# Tuning an antibody Fv against a general stress protein

Target, a general stress protein or one domain of it: MGIFDSVFGKKDKTVKEKKELPWIQLESMDQLEAIAENSKSKTQVIYKHSSTCGISRMVLNMFTEGYDTDLDIDLYFLTIQHHRDVSNAIEDKFGVRHESPQLLVLKNGEVVFHTSHGAIADTDFTQYL

Starting antibody Fv: VH: QVQLVQSGAEVKKPGASVKVSCKAFGYTFIIHKMHWVRQAPGQGLEWVGWIRLHSGYTNYAQKFQGRVTMTRDTSISTAYMELSRLRSDDTAVYYCARGEPNKSYLSIWGQGTMVTVSS VL: DIQMTQSPSSVSASVGDRVTIACRASESDGSPVNWYQQRPGKAPQLLIYATSNLQSGVPSRFSGSGSGTDFTLTINSLQPEDFATYYCQQRFLGIYTFGGGTKLEIK

Numbering is sequential along each chain. Antibody residues are marked VH or VL, and unmarked residues belong to the target. Every structure and effect described here comes from computer modelling of the complex, not from measurement.

The site combines a helical stretch from Ile55 to Gly66 with a region running from Phe113 to Leu129. At the start, target Asp122 forms salt bridges with VH Lys33 and VL Arg91, accepts a hydrogen bond from VL Tyr96 and lies against VH Trp50. Nearby, target Asp124 pairs with VH Arg52.

## CDR-H3 and the light-chain loops

The first candidate, VH Asn102Ser, ranks far worse than the start. The asparagine nestles against target Phe113, Thr123 and Asp124 and hydrogen-bonds to the Asp124 backbone. Serine may be too short to do the same, though the modelled complex is too uncertain to confirm this.

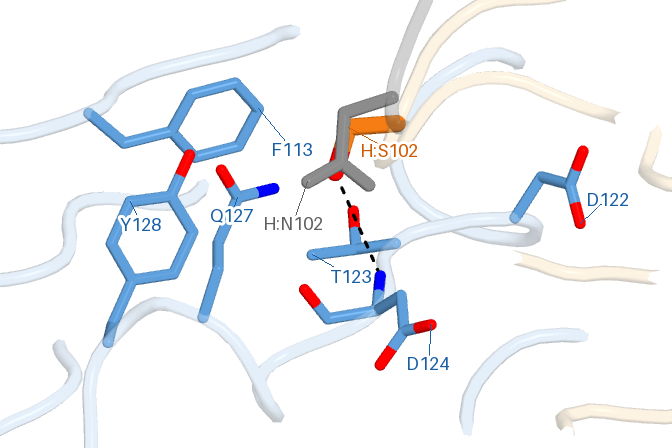
VH Asn102Ser is shown with the old side chain in gray, the new one in orange and target residues, including Phe113, Thr123 and Asp124, in blue. These views use one predicted model apiece and draw its polar contacts as dashes; the description keeps to bonds found in a majority of the models.

VL Asp29Ser brings a large predicted loss. The aspartate only grazes target His117 and Gly118, and the serine variant cannot be placed reliably. Such faint contacts do not explain the effect.

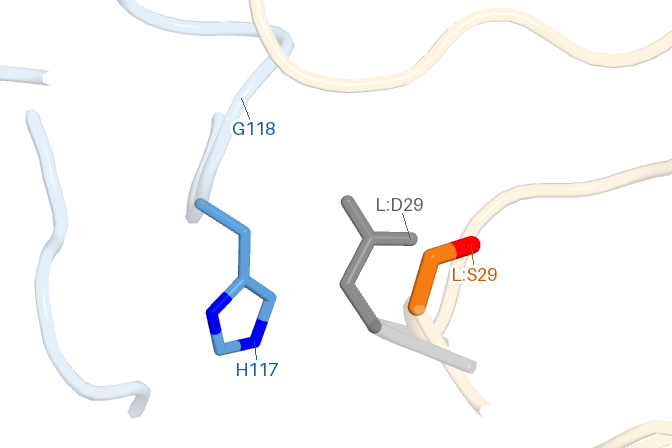
VL Asp29Ser is overlaid on the earlier pose beside target His117 and Gly118.

Pairing VL Asp29Ala with VL Leu93Gln is expected to reduce affinity sharply. The leucine rests on target Ile55, a nonpolar partner that may suit glutamine poorly. With simultaneous swaps and no dependable structure, however, neither can be singled out.

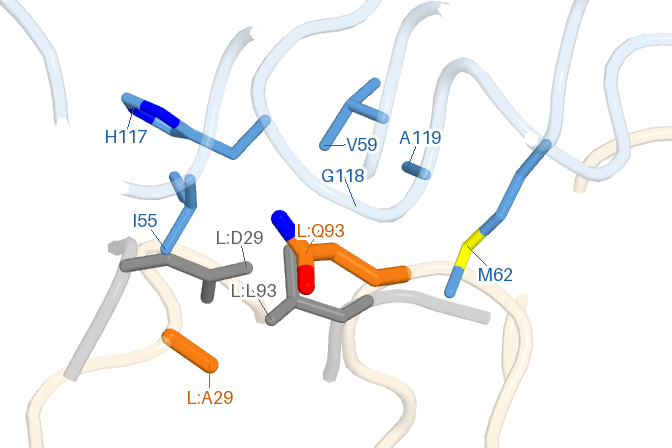
VL Asp29Ala and Leu93Gln are overlaid on the earlier pose near target Ile55, His117 and Gly118.

## CDR-H2 and its surroundings

VH His54Arg is expected to enhance affinity and becomes the best design so far. Both side chains lie against target Thr126, so the benefit may come from adjustments around them. VH Ile31 now also meets Thr126, and VH Pro101 meets Gln127. Meanwhile, VH Lys33 trades its Asp122 salt bridge for a backbone hydrogen bond, and VL Leu93 leaves Ile55.

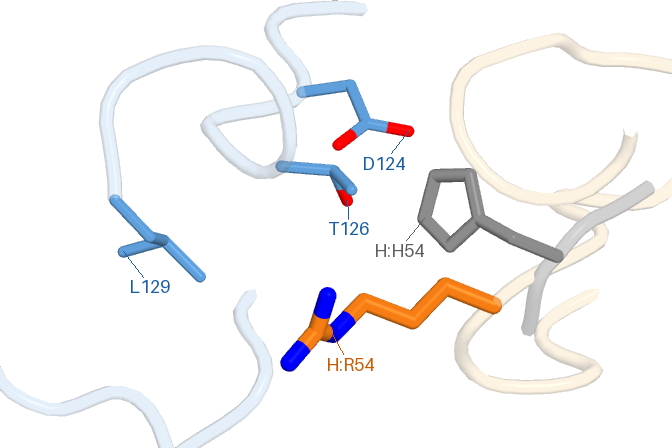
VH His54Arg appears with target Asp124, Thr126 and Leu129.

On this new background, VH Tyr57Arg ranks worse. Tyrosine covers target Glu65 and Gly66, whereas arginine hardly reaches them, and the contact between VH Ile31 and Thr126 disappears. Glycine leaves the backbone exposed, and a flat ring probably fits there better than a flexible charged chain, despite the neighboring glutamate.

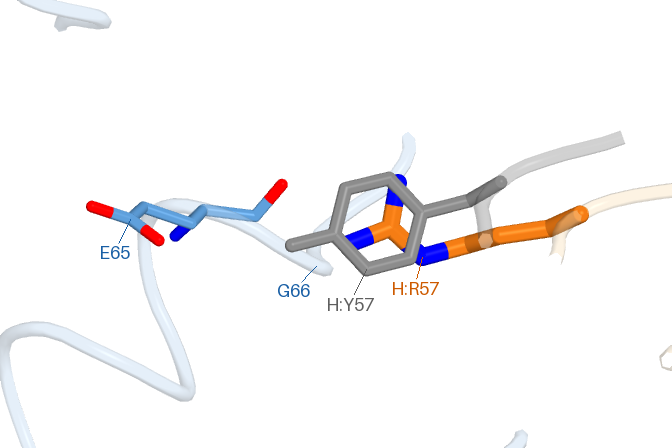
VH Tyr57Arg is drawn beside target Glu65 and Gly66.

VH Ser55Leu gives a large predicted loss. Serine just brushes target Asp68, and a bulky hydrophobic group may be hard to accommodate beside that carboxylate. The candidate yields no trustworthy arrangement in which to check this.

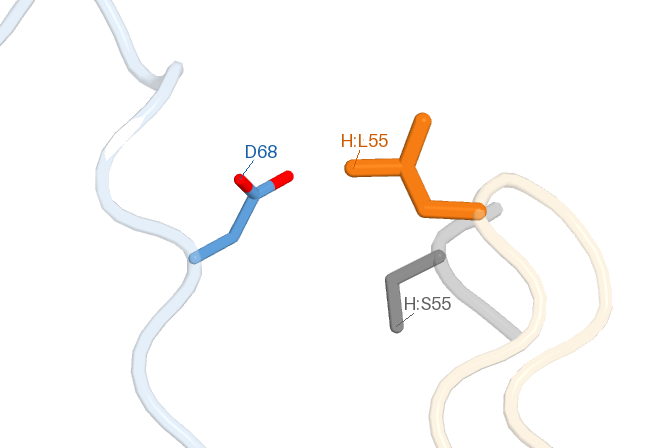
VH Ser55Leu is shown next to target Asp68.

VH Arg54Val ranks far worse. Valine keeps only a glancing contact with target Thr126, while VH Ile31 and Pro101 lose the contacts that arrived with arginine. This reversal suggests that a long side chain here helps seat the neighboring loops.

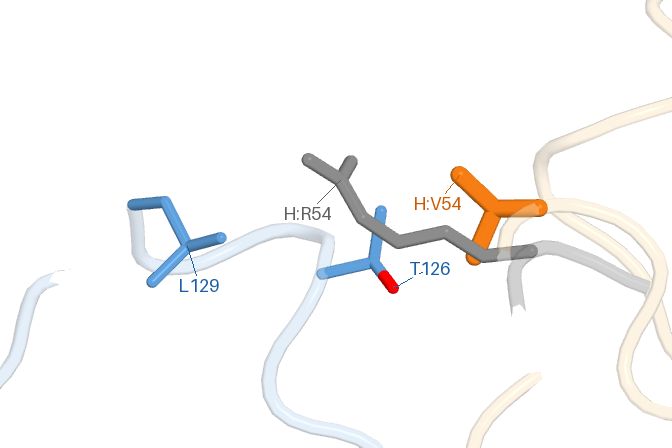
VH Arg54Val appears with target Thr126 and Leu129.

Together, VH Ile30Leu and VH Tyr57Trp are expected to reduce affinity greatly. The isoleucine only skims target Thr126, while the tyrosine sits on Glu65 and Gly66. Tryptophan could be too large, but the complex is poorly defined and either swap may be responsible.

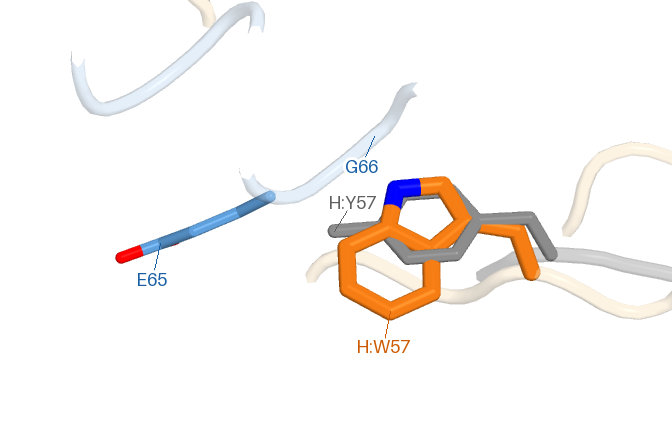
VH Tyr57Trp is drawn with target Glu65 and Gly66.

## Around target Thr123 and Asp124

Combining VH Asn102Ser with VL Leu93Arg produces a large predicted loss. The candidate, which cannot be positioned with confidence, replaces both the asparagine bonded to the Asp124 backbone and a leucine that now touches target Met58 and Met62. The serine swap ranks far worse alone in the starting design, so the arginine's share is unknown.

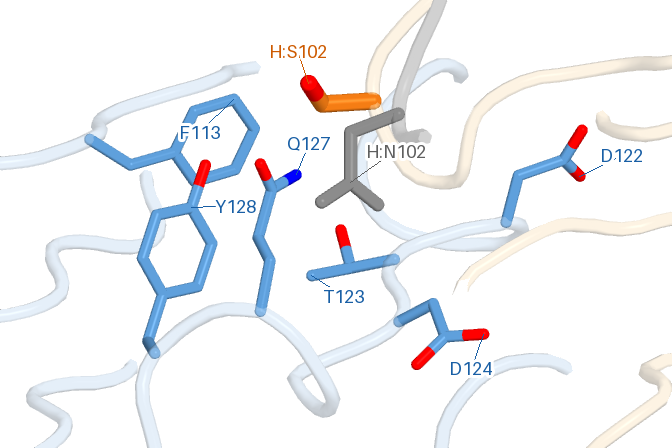
VH Asn102Ser is overlaid on the earlier pose near target Phe113, Thr123 and Asp124.

VH Arg52Lys with VH Leu53Ala leaves the ranking about level and is not carried forward. Lysine preserves arginine's hydrogen bonds to the backbone of target Gly66 and Thr123, but drops the one to Asp122 and the packing against Asp124. The preserved bonds may be the ones that matter most. Neither residue at VH 53 engages the target consistently.

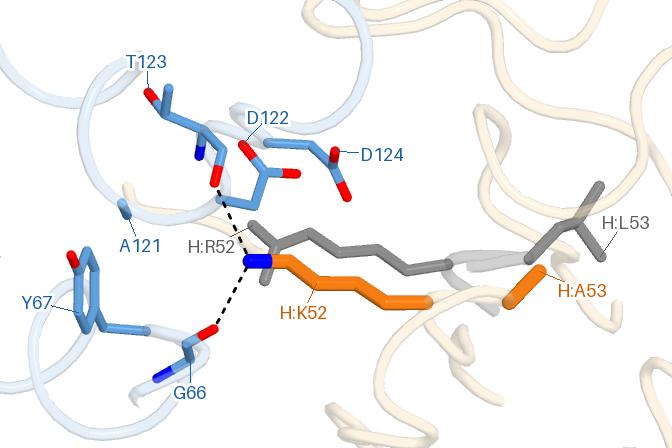
VH Arg52Lys and Leu53Ala appear with target Gly66, Asp122, Thr123 and Asp124.

## CDR-L1 and the target helices

VL Asp29Phe ranks better and joins VH Arg54 in the best design so far. The contacts do not show why. Phenylalanine finds no steady partner in place of aspartate's light touch on target His117 and Gly118, and Asp122 loses its packing with VL Arg91 and its hydrogen bond from VL Tyr96. A negative charge at VL 29 is evidently not required.

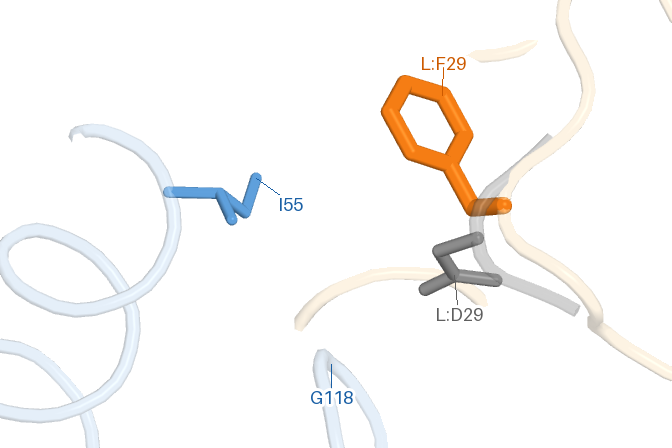
VL Asp29Phe is shown with target Ile55 and Gly118.

VH Tyr57Phe with VL Ser31Glu brings a predicted gain, and both swaps are kept. Phenylalanine still covers target Glu65 and Gly66, suggesting that the hydroxyl is dispensable. Glutamate just reaches Gly118 and Ala119, where serine has no lasting contact. Target Asp122 recovers its VH Lys33 salt bridge, VL Arg91 packing and VL Tyr96 hydrogen bond, although it parts from VH Trp50, and VH Arg52 loses its bridge to Asp124. The credit cannot be assigned to either swap alone.

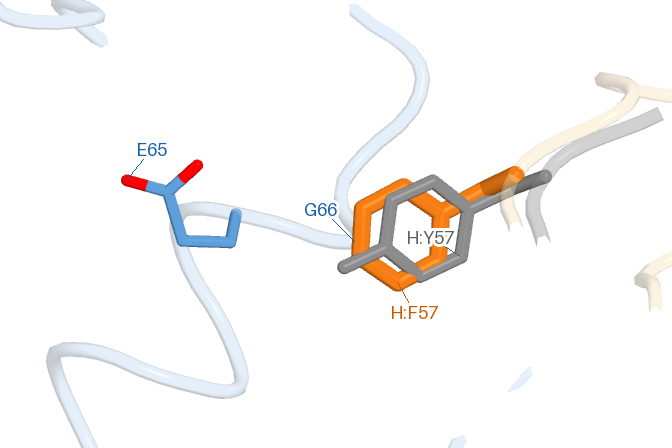
VH Tyr57Phe is drawn beside target Glu65 and Gly66.

Made on that design, VH Phe57Val is expected to reduce affinity. Valine touches target Gly66 but no longer Glu65, and VH Arg52 stops packing against Gly66. The small branched side chain probably cannot span the surface that the ring covers.

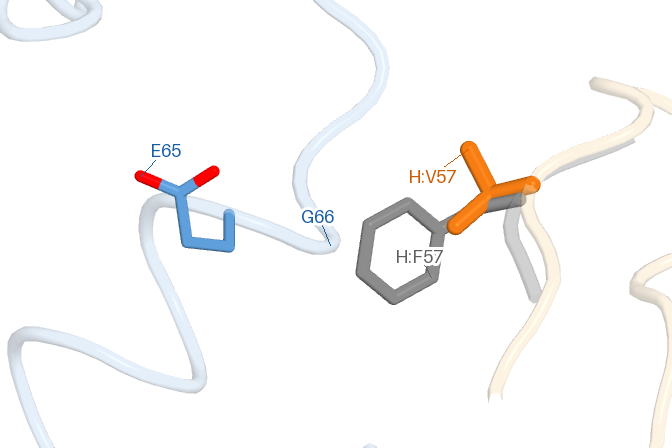
VH Phe57Val appears with target Glu65 and Gly66.

VL Leu93Tyr ranks worse. Leucine at this stage sits against target Met58, Val59 and Gly118. Tyrosine gives up Met58 and adds Phe4, Phe8 and Met62, while VH Arg52 loses its packing at Gly66. Wider contact need not mean a better fit, and this patch seems to prefer a compact aliphatic group.

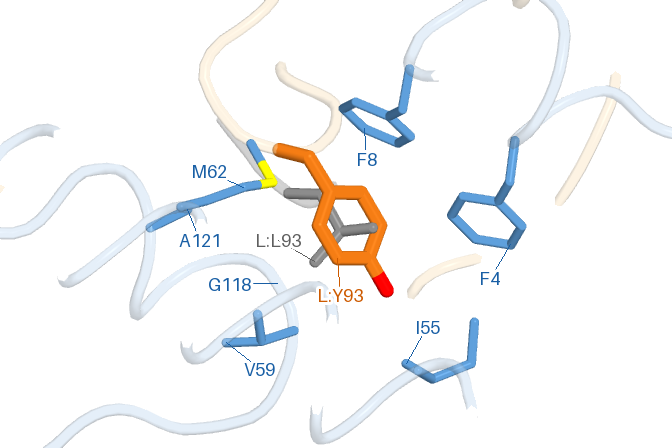
VL Leu93Tyr is shown among target Phe4, Phe8, Val59, Met62 and Gly118.

## The heavy-chain loops near target Gly66 and Gln127

VH Ser55Asn with VH Phe57Lys gives a large predicted loss. Serine by now rests against target Asp68, a contact asparagine does not hold, and lysine scarcely meets Glu65 and Gly66. The antibody shifts, separating VH Ile31 from Thr126 and costing VH Arg52 and Asn102 their interactions with Thr123. Either swap could drive the movement.

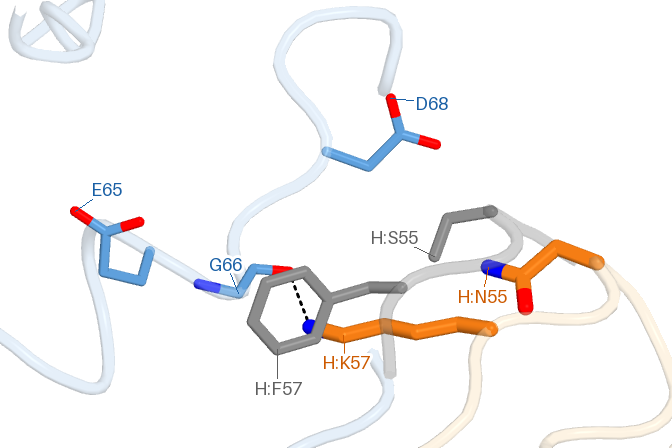
VH Ser55Asn and Phe57Lys appear with target Glu65, Gly66 and Asp68.

VH Phe57Leu ranks worse. Like valine, leucine retains target Gly66 but misses Glu65. Packing is also lost between VH Arg52 and Gly66 and between VH Ser55 and Asp68. Hydrophobicity alone therefore seems insufficient without the ring's flat shape.

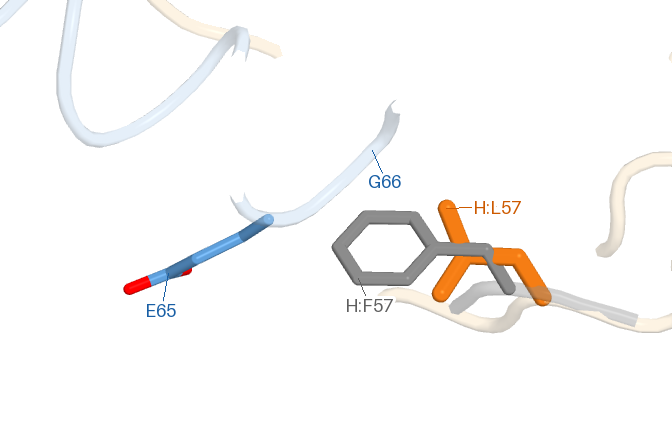
VH Phe57Leu is drawn next to target Glu65 and Gly66.

VH Phe57Lys with VH Pro101His is expected to reduce affinity. Lysine replaces the ring's packing with a hydrogen bond to the target Gly66 backbone. Where proline meets only Gln127, histidine also reaches Phe113, Thr123, Asp124 and Tyr128, and hydrogen-bonds to Gln127 and the Asp124 backbone. The antibody moves and gains further polar contacts, but VH Arg52 lets go of Gly66, and VH Ile31 of Thr126. These losses and the missing ring may outweigh the additions; histidine's own effect is unresolved.

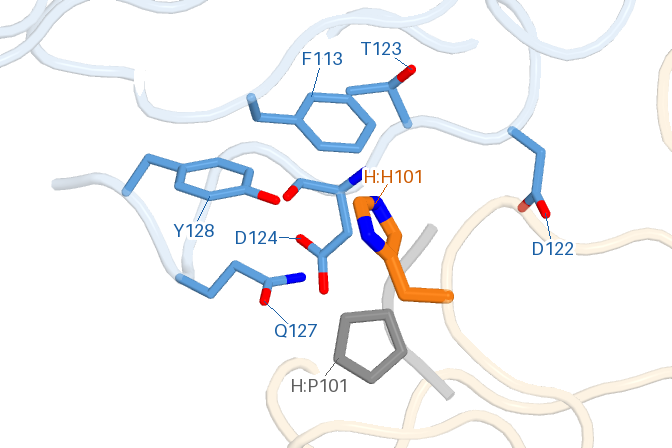
VH Pro101His is shown with target Phe113, Thr123, Asp124, Gln127 and Tyr128.

## The whole interface

The best design overall carries VH His54Arg, VH Tyr57Phe, VL Asp29Phe and VL Ser31Glu. It ranks far better than the start, and its interface is predicted with confidence.

Final sequence: VH: QVQLVQSGAEVKKPGASVKVSCKAFGYTFIIHKMHWVRQAPGQGLEWVGWIRLRSGFTNYAQKFQGRVTMTRDTSISTAYMELSRLRSDDTAVYYCARGEPNKSYLSIWGQGTMVTVSS VL: DIQMTQSPSSVSASVGDRVTIACRASESFGEPVNWYQQRPGKAPQLLIYATSNLQSGVPSRFSGSGSGTDFTLTINSLQPEDFATYYCQQRFLGIYTFGGGTKLEIK

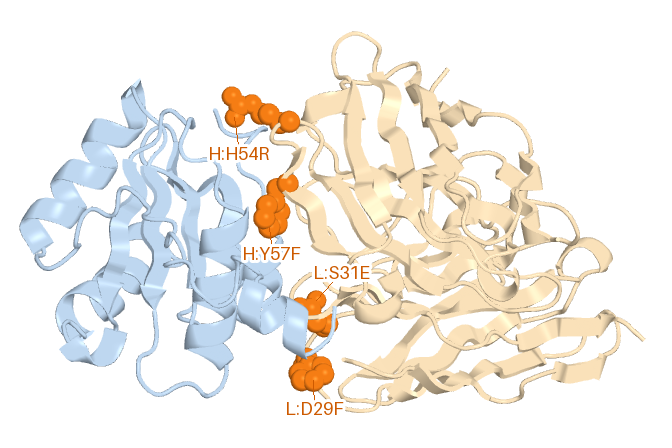
The final complex shows the target in pale blue and the antibody in pale orange, with side chains that differ from the start as orange spheres.

The predictions favor a binder that meets this target's aspartates with positive charge. VH Lys33 and VL Arg91 pair with Asp122, supported by a hydrogen bond from VL Tyr96, while VH Arg54 lies on Thr126 and, in the final model, bridges to Asp68. The target backbone calls for hydrogen-bonding partners: asparagine at VH 102 and a long basic residue at VH 52.

For packing, the predictions favor a six-membered aromatic ring at VH 57 over Glu65 and Gly66, a small serine at VH 55, and leucine at VL 93 against Met58 and Val59. VH Ile31, VH Pro101 and VL Phe92 add contacts with Thr126, Gln127 and Ile55, respectively. Phenylalanine is preferred at VL 29 for no evident structural reason, and glutamate at VL 31 is supported only alongside VH Phe57.

The modelled results argue against aliphatic or basic residues at VH 57, valine at VH 54, leucine at VH 55, tyrosine at VL 93, and serine at VH 102 or VL 29.